The target is a bacterial protein containing a pyridoxamine 5'-phosphate oxidase N-terminal domain, and the sequence used here may be just one domain of it. The site of interest combines strands, loops and a short stretch of helix, with both aromatic and acidic side chains.

Target sequence: MTAKLKKEIFAYFKQTQPVYLATNDGNEPRVRPVTLIWFEEKFWIATGSSDAKVKQLFSNDNIEFCLPIKDDKNMGYIRGAGIAEIMEDLVTRTKIADNIEFIKHFWQDPSDPDFVLLHIDLQEIEYLPIGQMLATRMKI

The starting binder, 81 residues long: DEDDEDDEEFEKLVEKAIKEAYKKYGKEIKKAKKDKNYEKLISKIAKYVFDKLPTDDPKDRRIIRKYLKQLFAAKGLYYYF

The two are predicted to dock like this:
């Protein structure tokens, strides 16, 4: 992926934004909206330990998220595929919770065992630019 | 089991607190829907409910998060965890 194309794609990522996250439940796909966090050039997701997606990720850590993008007339998307890693490191969990406002309103203490922080090791992007007919798929 | 009855009573308190927050932040809800930006609204509602129902019990805190998640989904406030 060229440096110019990477800058174009990554300009769509906000510190927090809704995306659709796909996970695996055995042979069955599951999908739901999540908040994707872009912080310190890494992707994160905060979730609860009792959420079904957490059990699914223990069994199969492959994921894909879809970020729809649009202007007034046209649509496109960014699909990110990779691996979800559960972050047990308290330093990392504290740093994310301190910098991402909504997290502390749900989990007041970053050591709360109900707080699950995922790091997304992004491996592949499929990009359909707004208004274009063809998507480009690229490894990272 | 006996924990289920205590949970049911706490769940009613959570539902009540959520309804109060929804009435309190009616203007913010309308603005969030117009702007399609729910982060601040979600944070305000969550803060209100946790402040109204202070608890250090992890089970109680998980119940609050469950109901907040369900409310946000049901109201189309697509900010999920």
């Amino acid at each position: 992926m060229t440096a110019k194309l990477k800058k174009e794609i990554f300009a769509y990522f906000k510190q927090t934004q809704p995306v659709y996250l796909a996970t695996n439940d055995g042979n069955e796909p599951r999908v739901r909206p999540v908040t994707l966090i872009w912080f310190e050039e890494k992707f994160w997701i905060a979730t609860g330990s009792s959420d079904a997606k957490v059990k699914q990720l223990f069994s199969n850590d492959n994921i894909e998220f879809c970020l729809p993008i649009k202007d007034d007339k046209n649509m496109g998307y960014i699909r990110g595929a990779g691996i979800a890693e559960i972050m047990e490191d308290l330093v990392t969990r504290t740093k994310i919770a301190d910098n991402i406002e909504f997290i502390k309103h749900f989990w007041q203490d970053p050591s709360d065992p109900d707080f699950v922080l995922l790091h997304i090791d992004l491996q592949e992007i499929e990009y359909l630019p707004i208004g274009q007919m063809l998507a480009t798929r690229m490894k990272i | 089991d006996e924990d289920d009855e205590d949970d049911e009573e706490f769940e009613k308190l959570v539902e009540k607190a959520i309804k109060e927050a929804y009435k309190k932040y009616g203007k913010e809800i309308k603005k969030a829907k117009k702007d399609k930006n729910y982060e601040k609204l979600i944070s305000k509602i969550a803060k209100y409910v946790f402040d109204k129902l202070p608890t250090d019990d992890p089970k109680d805190r998980r119940i609050i998060r469950k109901y907040l998640k369900q409310l946000f989904a049901a109201k189309g406030l697509y900010y999920y965890f």

All structures and outcomes here are computed predictions, plausible but never checked by measurement. Each design makes replacements in the incumbent, the best binder so far, and they carry forward only if it wins. The first incumbent is the starting binder, which has no reliable placement on the target.

## Design 1: position 47

Is glutamate in place of Lys47 worth pursuing? No, it is predicted to bind worse. The replacement reverses a charge on the binder's second helix, but neither version docks convincingly, so contacts cannot explain the loss.

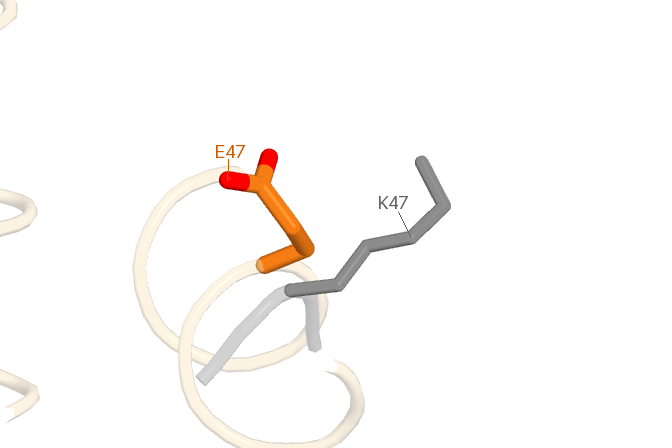
Glutamate (orange) in place of Lys47 (gray), with the old binder laid onto the new pose and no target residue (otherwise blue) near enough to draw. Each close-up shows one of several predicted models, with close polar atoms joined by dashes; the text follows the consensus of the predictions, so the two can differ.

## Design 2: positions 61 and 79

Are leucine in place of Arg61 and phenylalanine in place of Tyr79 favourable or unfavourable for binding? Unfavourable, by prediction. The pair removes a charge and a hydroxyl, and the binder's placement stays uncertain.

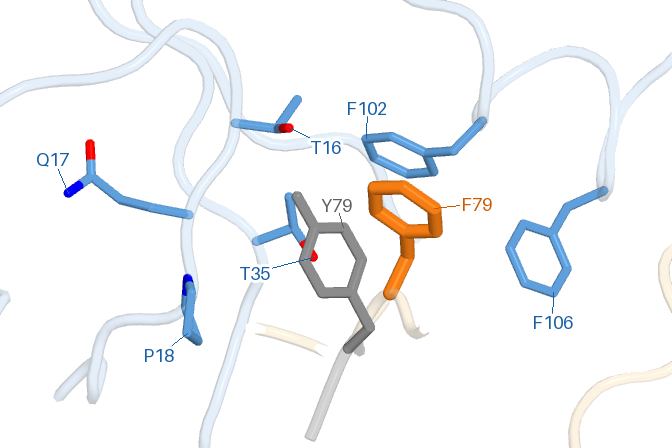
Phenylalanine in place of Tyr79, with target Thr35, Phe102 and Phe106.

## Design 3: positions 43, 61, 65 and 81

What do leucine, histidine, tryptophan and serine in place of Ser43, Arg61, Arg65 and Phe81, respectively, do to affinity? They are expected to lower it. Two arginines disappear, but without a trustworthy interface no single replacement can be blamed.

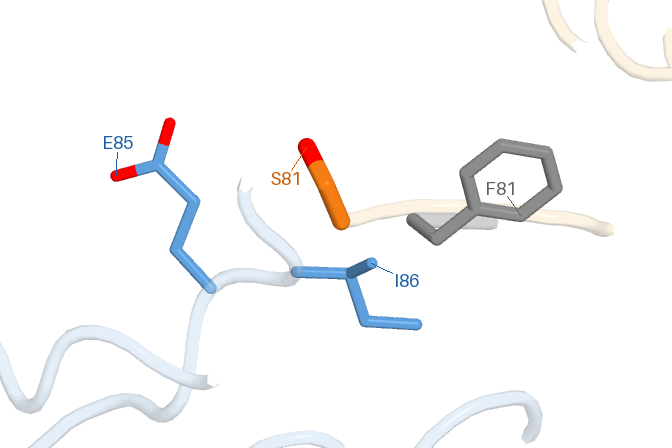
Serine in place of Phe81, with target Glu85 and Ile86 and the old binder laid onto the new pose.

## Design 4: position 62

Does proline in place of Arg62 leave affinity intact? No, predicted affinity drops. Proline lacks the backbone hydrogen that helices use for bonding and may disturb the binder's third helix, though there are no dependable contacts to consult.

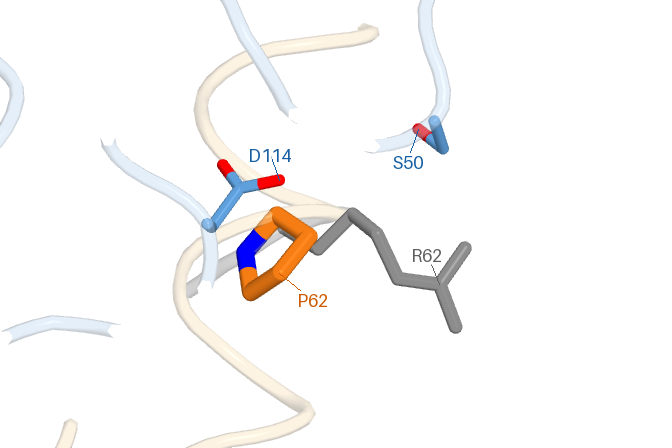
Proline in place of Arg62, with target Ser50 and Asp114.

## Design 5: positions 46, 72 and 80

Does binding get worse or better with leucine, methionine and isoleucine in place of Ala46, Phe72 and Tyr80? Worse, according to the model. Two rings go and a small side chain grows, but with docking still unsettled the cause is unknown.

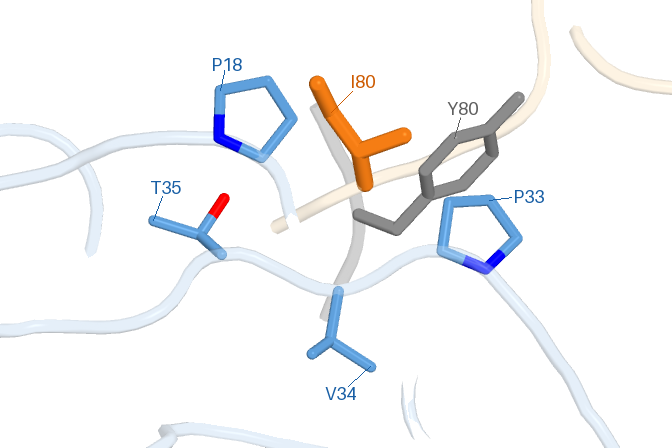
Isoleucine in place of Tyr80, with target Pro18, Pro33, Val34 and Thr35.

## Design 6: positions 43 and 66

With leucine in place of Ser43 and glutamine in place of Lys66, does the binder attach better? Yes, it is predicted to, and this becomes the incumbent.

A credible interface now appears. Leu43 rests against the target's Glu101, Phe102 and His105, while Gln66 hydrogen-bonds to target Ser50. Leucine plausibly covers those rings better than small, polar serine. It also featured in the losing design 3, however, so the credit belongs to the pair.

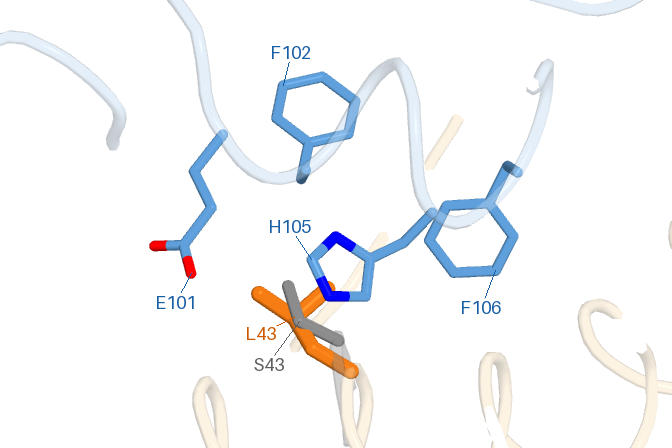
Leucine in place of Ser43, with target Glu101, Phe102, His105 and Phe106.

## Design 7: positions 39, 61, 69 and 79

Are valine in place of Glu39, prolines in place of Arg61 and Lys69, and methionine in place of Tyr79 worth pursuing? No, predicted binding is far worse.

In the incumbent, Arg61 hydrogen-bonds to target Gln108, Lys69 forms a salt bridge with target Asp51, and Tyr79 lies against target Thr35 and Phe102. The new design no longer docks reliably, perhaps because two prolines disrupt its third helix.

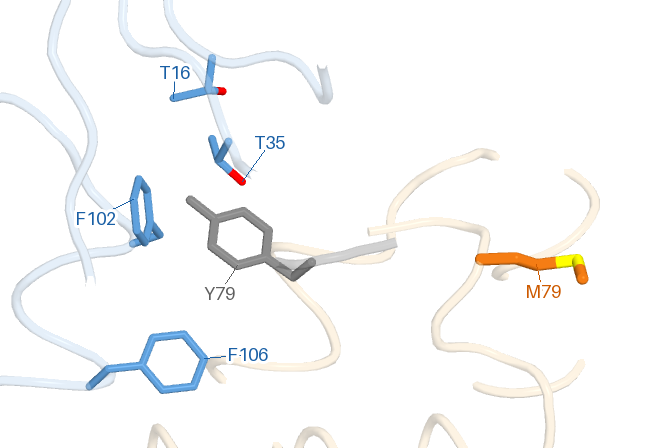
Methionine in place of Tyr79, laid onto the earlier pose, with target Thr35, Phe102 and Phe106.

## Design 8: positions 43, 74 and 79

Are isoleucine, glutamate and phenylalanine in place of Leu43, Ala74 and Tyr79 favourable or unfavourable? Strongly favourable in the prediction, and all three carry forward.

Ile43 and Phe79 keep their predecessors' partners, and position 74 still makes no lasting contact. Elsewhere, the binder's Glu39 and Ile42 settle against target Thr16 and Phe106, respectively. A closer overall fit may explain the gain, but no replacement is isolated.

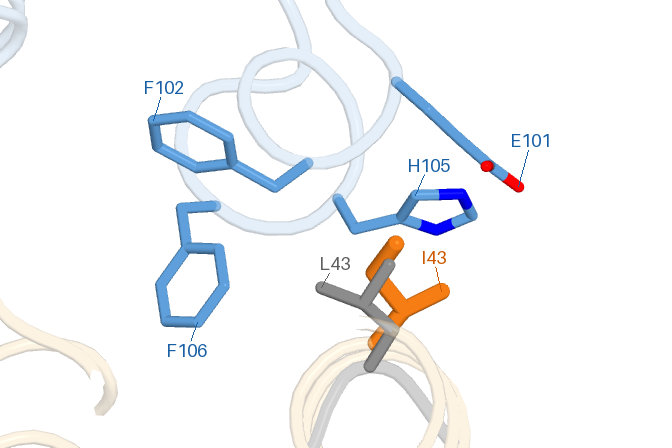
Isoleucine in place of Leu43, with target Glu101, Phe102, His105 and Phe106.

## Design 9: position 50

What does glycine in place of Phe50 do to affinity? It lowers predicted affinity sharply. The ring leans on target Gln108, whereas glycine holds no steady contact. Lost packing probably matters, and glycine may also loosen the helix.

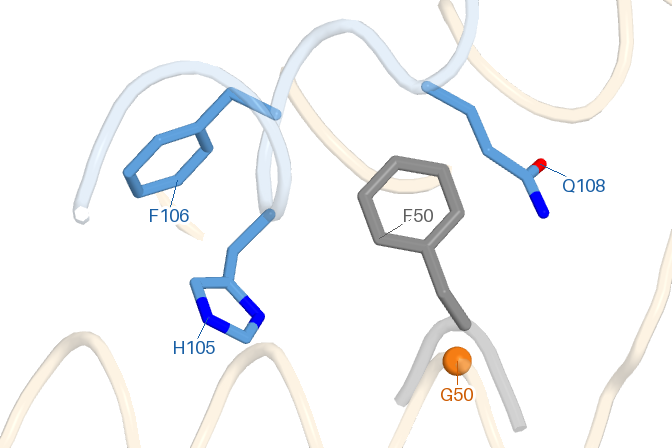
Glycine in place of Phe50, with target His105, Phe106 and Gln108.

## Design 10: positions 46 and 80

Do tyrosine in place of Ala46 and methionine in place of Tyr80 leave affinity intact? No, computed affinity falls steeply.

Tyr46 keeps alanine's contacts with target His105 and Phe106 and adds a hydrogen bond to the His105 backbone. Yet Met80 loses target Pro18, and the binder's Glu39 and Ile42 lose their hold on target Thr16 and Phe106. Tyrosine's bulk may prop the helix away, costing more than the new bond supplies.

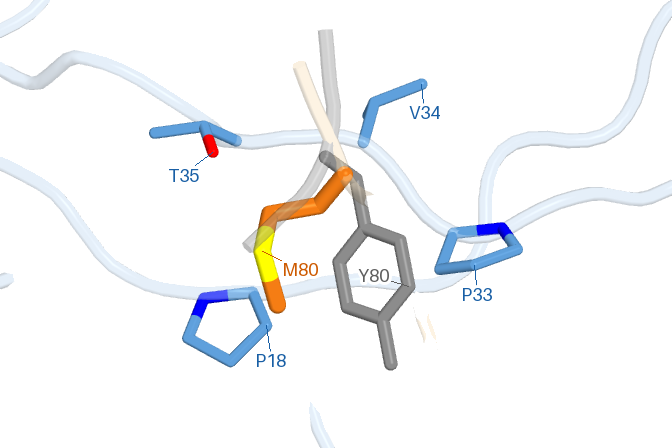
Methionine in place of Tyr80, with target Pro18, Pro33, Val34 and Thr35.

## Design 11: position 65

Does binding get worse or better with tyrosine in place of Arg65? Far worse, the model suggests.

Arg65 forms salt bridges with target Asp112 and Asp114, lies against target Phe106 and Trp107, and hydrogen-bonds to the Phe106 backbone. With tyrosine, the binder has no dependable placement. Arginine's long chain and charged tip seem well matched to a spot where rings and acids meet.

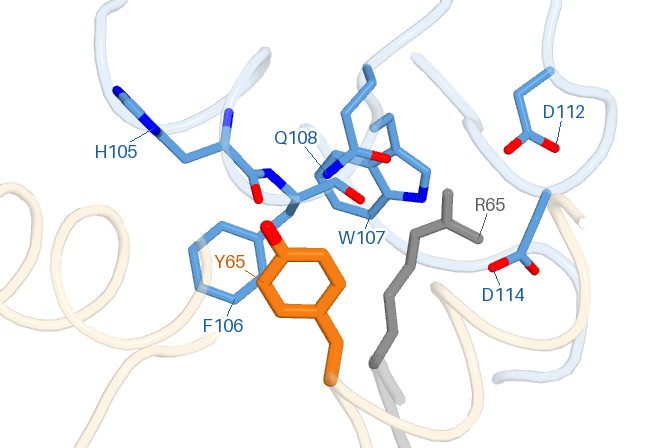
Tyrosine in place of Arg65, laid onto the earlier pose, with target Phe106, Trp107, Asp112 and Asp114.

## Design 12: positions 50, 62 and 80

With tyrosine in place of Phe50 and histidines in place of Arg62 and Tyr80, does the binder attach better? No, it is expected to attach far less well.

All three positions lose packing. Tyr50 leaves target Gln108 and only grazes target His105 and Phe106, while His62 merely brushes target Asp114. His80 gives up target Pro18, along with a hydrogen bond to target Thr35. Their shares of the loss cannot be separated.

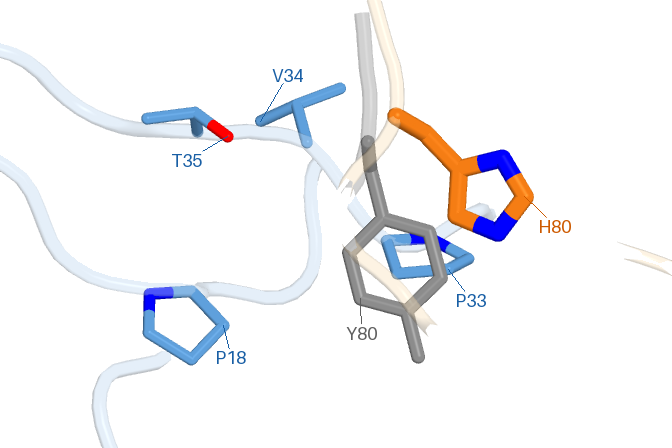
Histidine in place of Tyr80, with target Pro18, Pro33, Val34 and Thr35.

## Design 13: positions 43, 47, 72 and 79

Are valine, histidine, methionine and leucine in place of Ile43, Lys47, Phe72 and Phe79 worth pursuing? No, modelled binding is much worse.

Most partners stay the same, though Leu79 trades target Thr35 for Phe106 and binder Glu39 stops packing against target Thr16. Smaller side chains may fill the interface less completely, but the contacts hardly explain so large a loss.

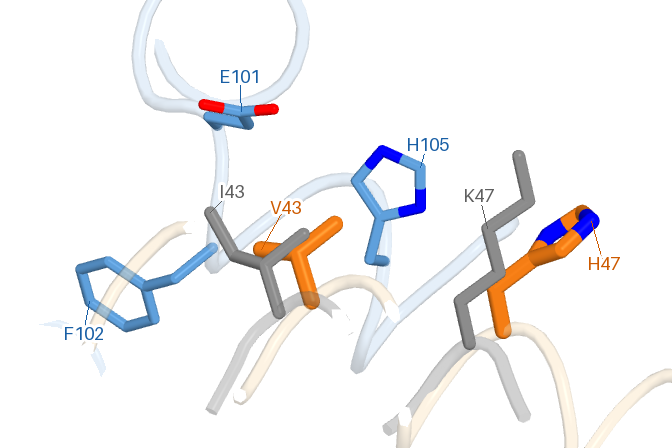
Valine in place of Ile43 and histidine in place of Lys47, with target Glu101, Phe102 and His105.

## Design 14: position 61

Is lysine in place of Arg61 favourable or unfavourable? Favourable for predicted binding, giving a new incumbent. In design 8, arginine only skims target Gln108, whereas lysine now hydrogen-bonds to it. The shorter side chain keeps the charge and may position its donor better.

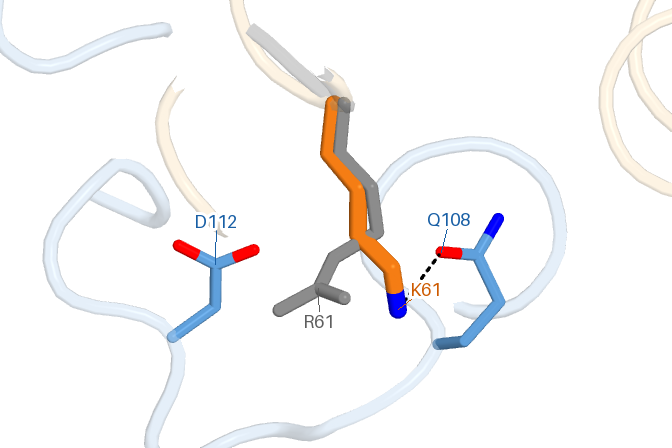
Lysine in place of Arg61, with target Gln108 and Asp112.

## Design 15: positions 46, 50 and 65

What do phenylalanine, threonine and lysine in place of Ala46, Phe50 and Arg65 do to affinity? They are predicted to lower it greatly.

All three original residues touch target Phe106, and without them docking becomes uncertain. Crowding at 46, the missing ring at 50 and lysine's more limited hydrogen bonding at 65 could each contribute.

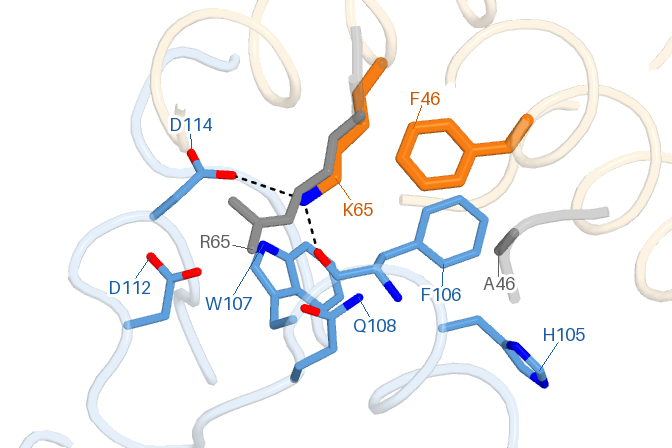
Lysine in place of Arg65 and phenylalanine in place of Ala46, with target His105, Phe106, Asp112 and Asp114.

## Design 16: positions 3 and 75

Do threonine in place of Asp3 and asparagine in place of Lys75 leave affinity intact? No, expected affinity drops. Neither position steadily touches the target before or after, and binder Pro58 even gains packing against target Pro113, so the contacts leave this unexplained.

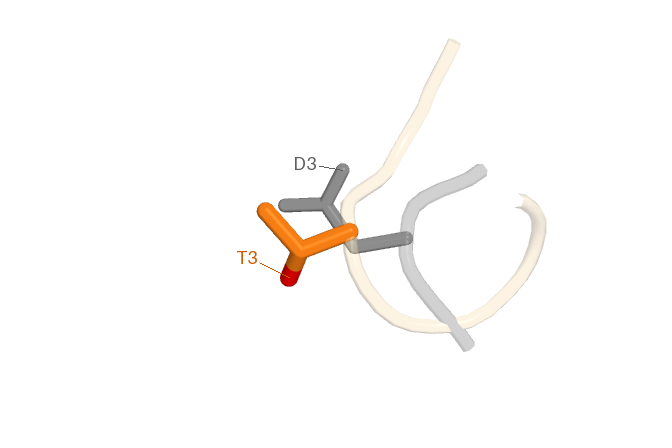
Threonine in place of Asp3, with no target residue near enough to draw.

## Design 17: position 61

Does binding get worse or better with tyrosine in place of Lys61? Much worse, by prediction. Tyrosine rests on target Gln108 but lacks lysine's hydrogen bond and charge. Packing alone appears a poor substitute here.

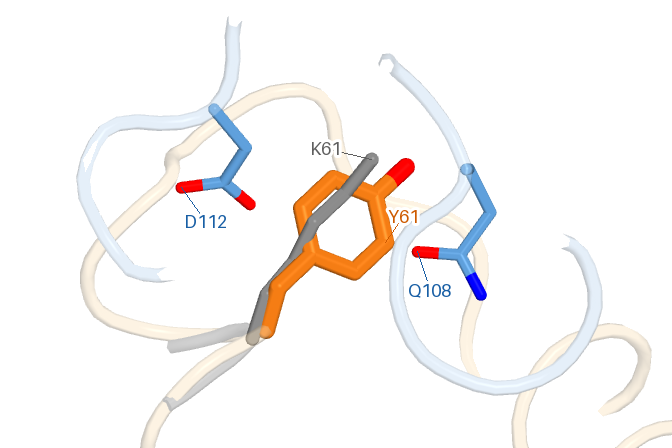
Tyrosine in place of Lys61, with target Gln108 and Asp112.

## Design 18: position 50

With leucine in place of Phe50, does the binder attach better? No, it is modelled to attach far less well.

Leucine keeps target Gln108 but loses Phe106, and the binder shifts. Its Lys61 gains a salt bridge to target Asp112, but its Ile42 leaves target Phe106 and its Glu39 leaves target Thr16 to sit near the like-charged target Glu101. The broad ring may help hold the helix in position.

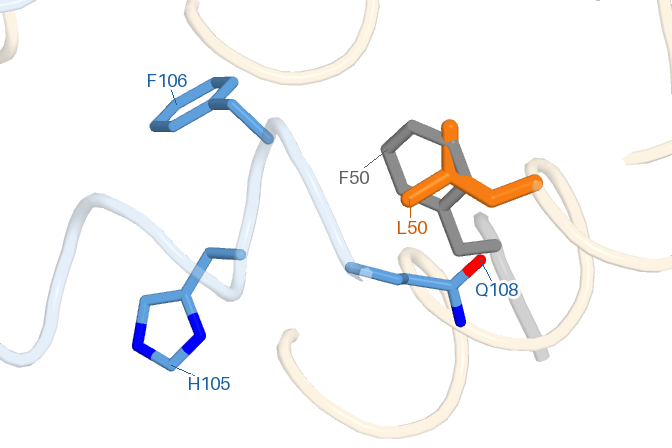
Leucine in place of Phe50, with target His105, Phe106 and Gln108.

## Design 19: positions 28, 36, 42 and 60

Are aspartate, glycine, alanine and lysine in place of Glu28, Lys36, Ile42 and Asp60 worth pursuing? Yes, predicted binding improves, and all four are kept.

Only position 42 touches the target, and alanine scarcely reaches target Phe106, where isoleucine packed. Binder Phe79 moves from target Thr35 onto Phe106, and binder Arg65 adds packing against target Asp114, although binder Tyr80 loses a backbone hydrogen bond with Thr35. Repacking may help, as may lysine's charge on a helix that meets target acids, but neither is isolated.

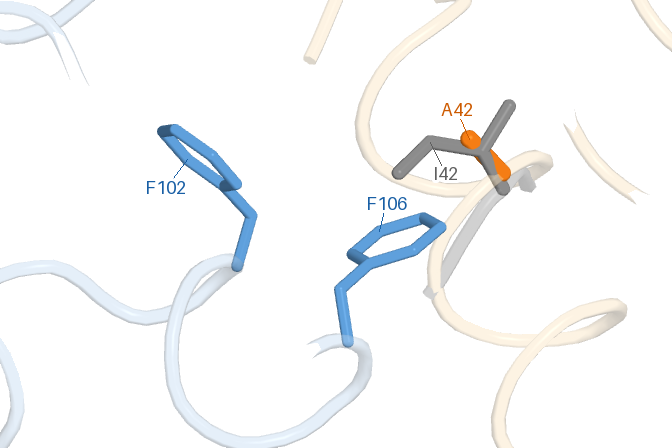
Alanine in place of Ile42, with target Phe102 and Phe106.

## What the target wants

Design 19 is the best overall, with a confidently modelled interface and far better predicted binding than the start. It carries the new residues Asp28, Gly36, Ala42, Ile43, Lys60, Lys61, Gln66, Glu74 and Phe79.

Its sequence: DEDDEDDEEFEKLVEKAIKEAYKKYGKDIKKAKKDGNYEKLAIKIAKYVFDKLPTDDPKKKRIIRQYLKQLFAEKGLYFYF

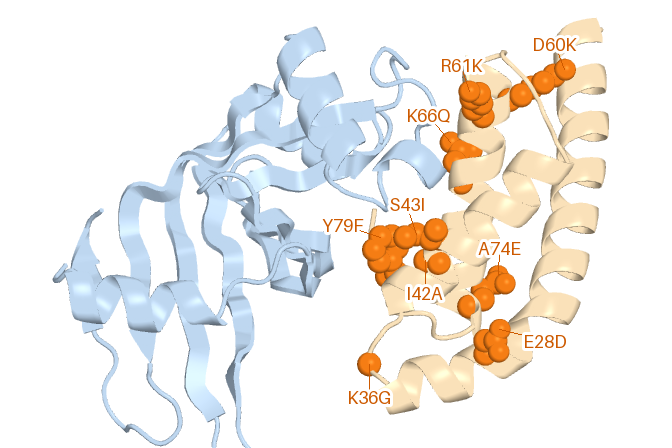
The final complex, with the target pale blue, the binder pale orange and side chains that differ from the start as orange spheres.

The predictions favor a closely fitted hydrophobic cover for the target's Phe102, His105 and Phe106. The binder supplies branched Ile43, small Ala46 and aromatic Phe50, supported by Leu68, Phe72, Phe79 and Phe81. Its Tyr80 adds a ring against target Pro18, Pro33 and Val34.

Around this core, they favor positive side chains facing the target's acidic loops: Arg65 at target Asp112 and Asp114, Arg62 at target Asp114, and Lys69 at target Asp51. Hydrogen bonds from Lys61 to target Gln108 and from Glu39 to target Thr16 complete the rim.

The clearest things to avoid in the binder, each predicted to hurt on its own, are glycine or leucine at 50 and tyrosine at 61 or 65. New prolines in the third helix, bulk at 46 and replacements of Tyr80 also look unfavourable, though that evidence comes mostly from combined changes.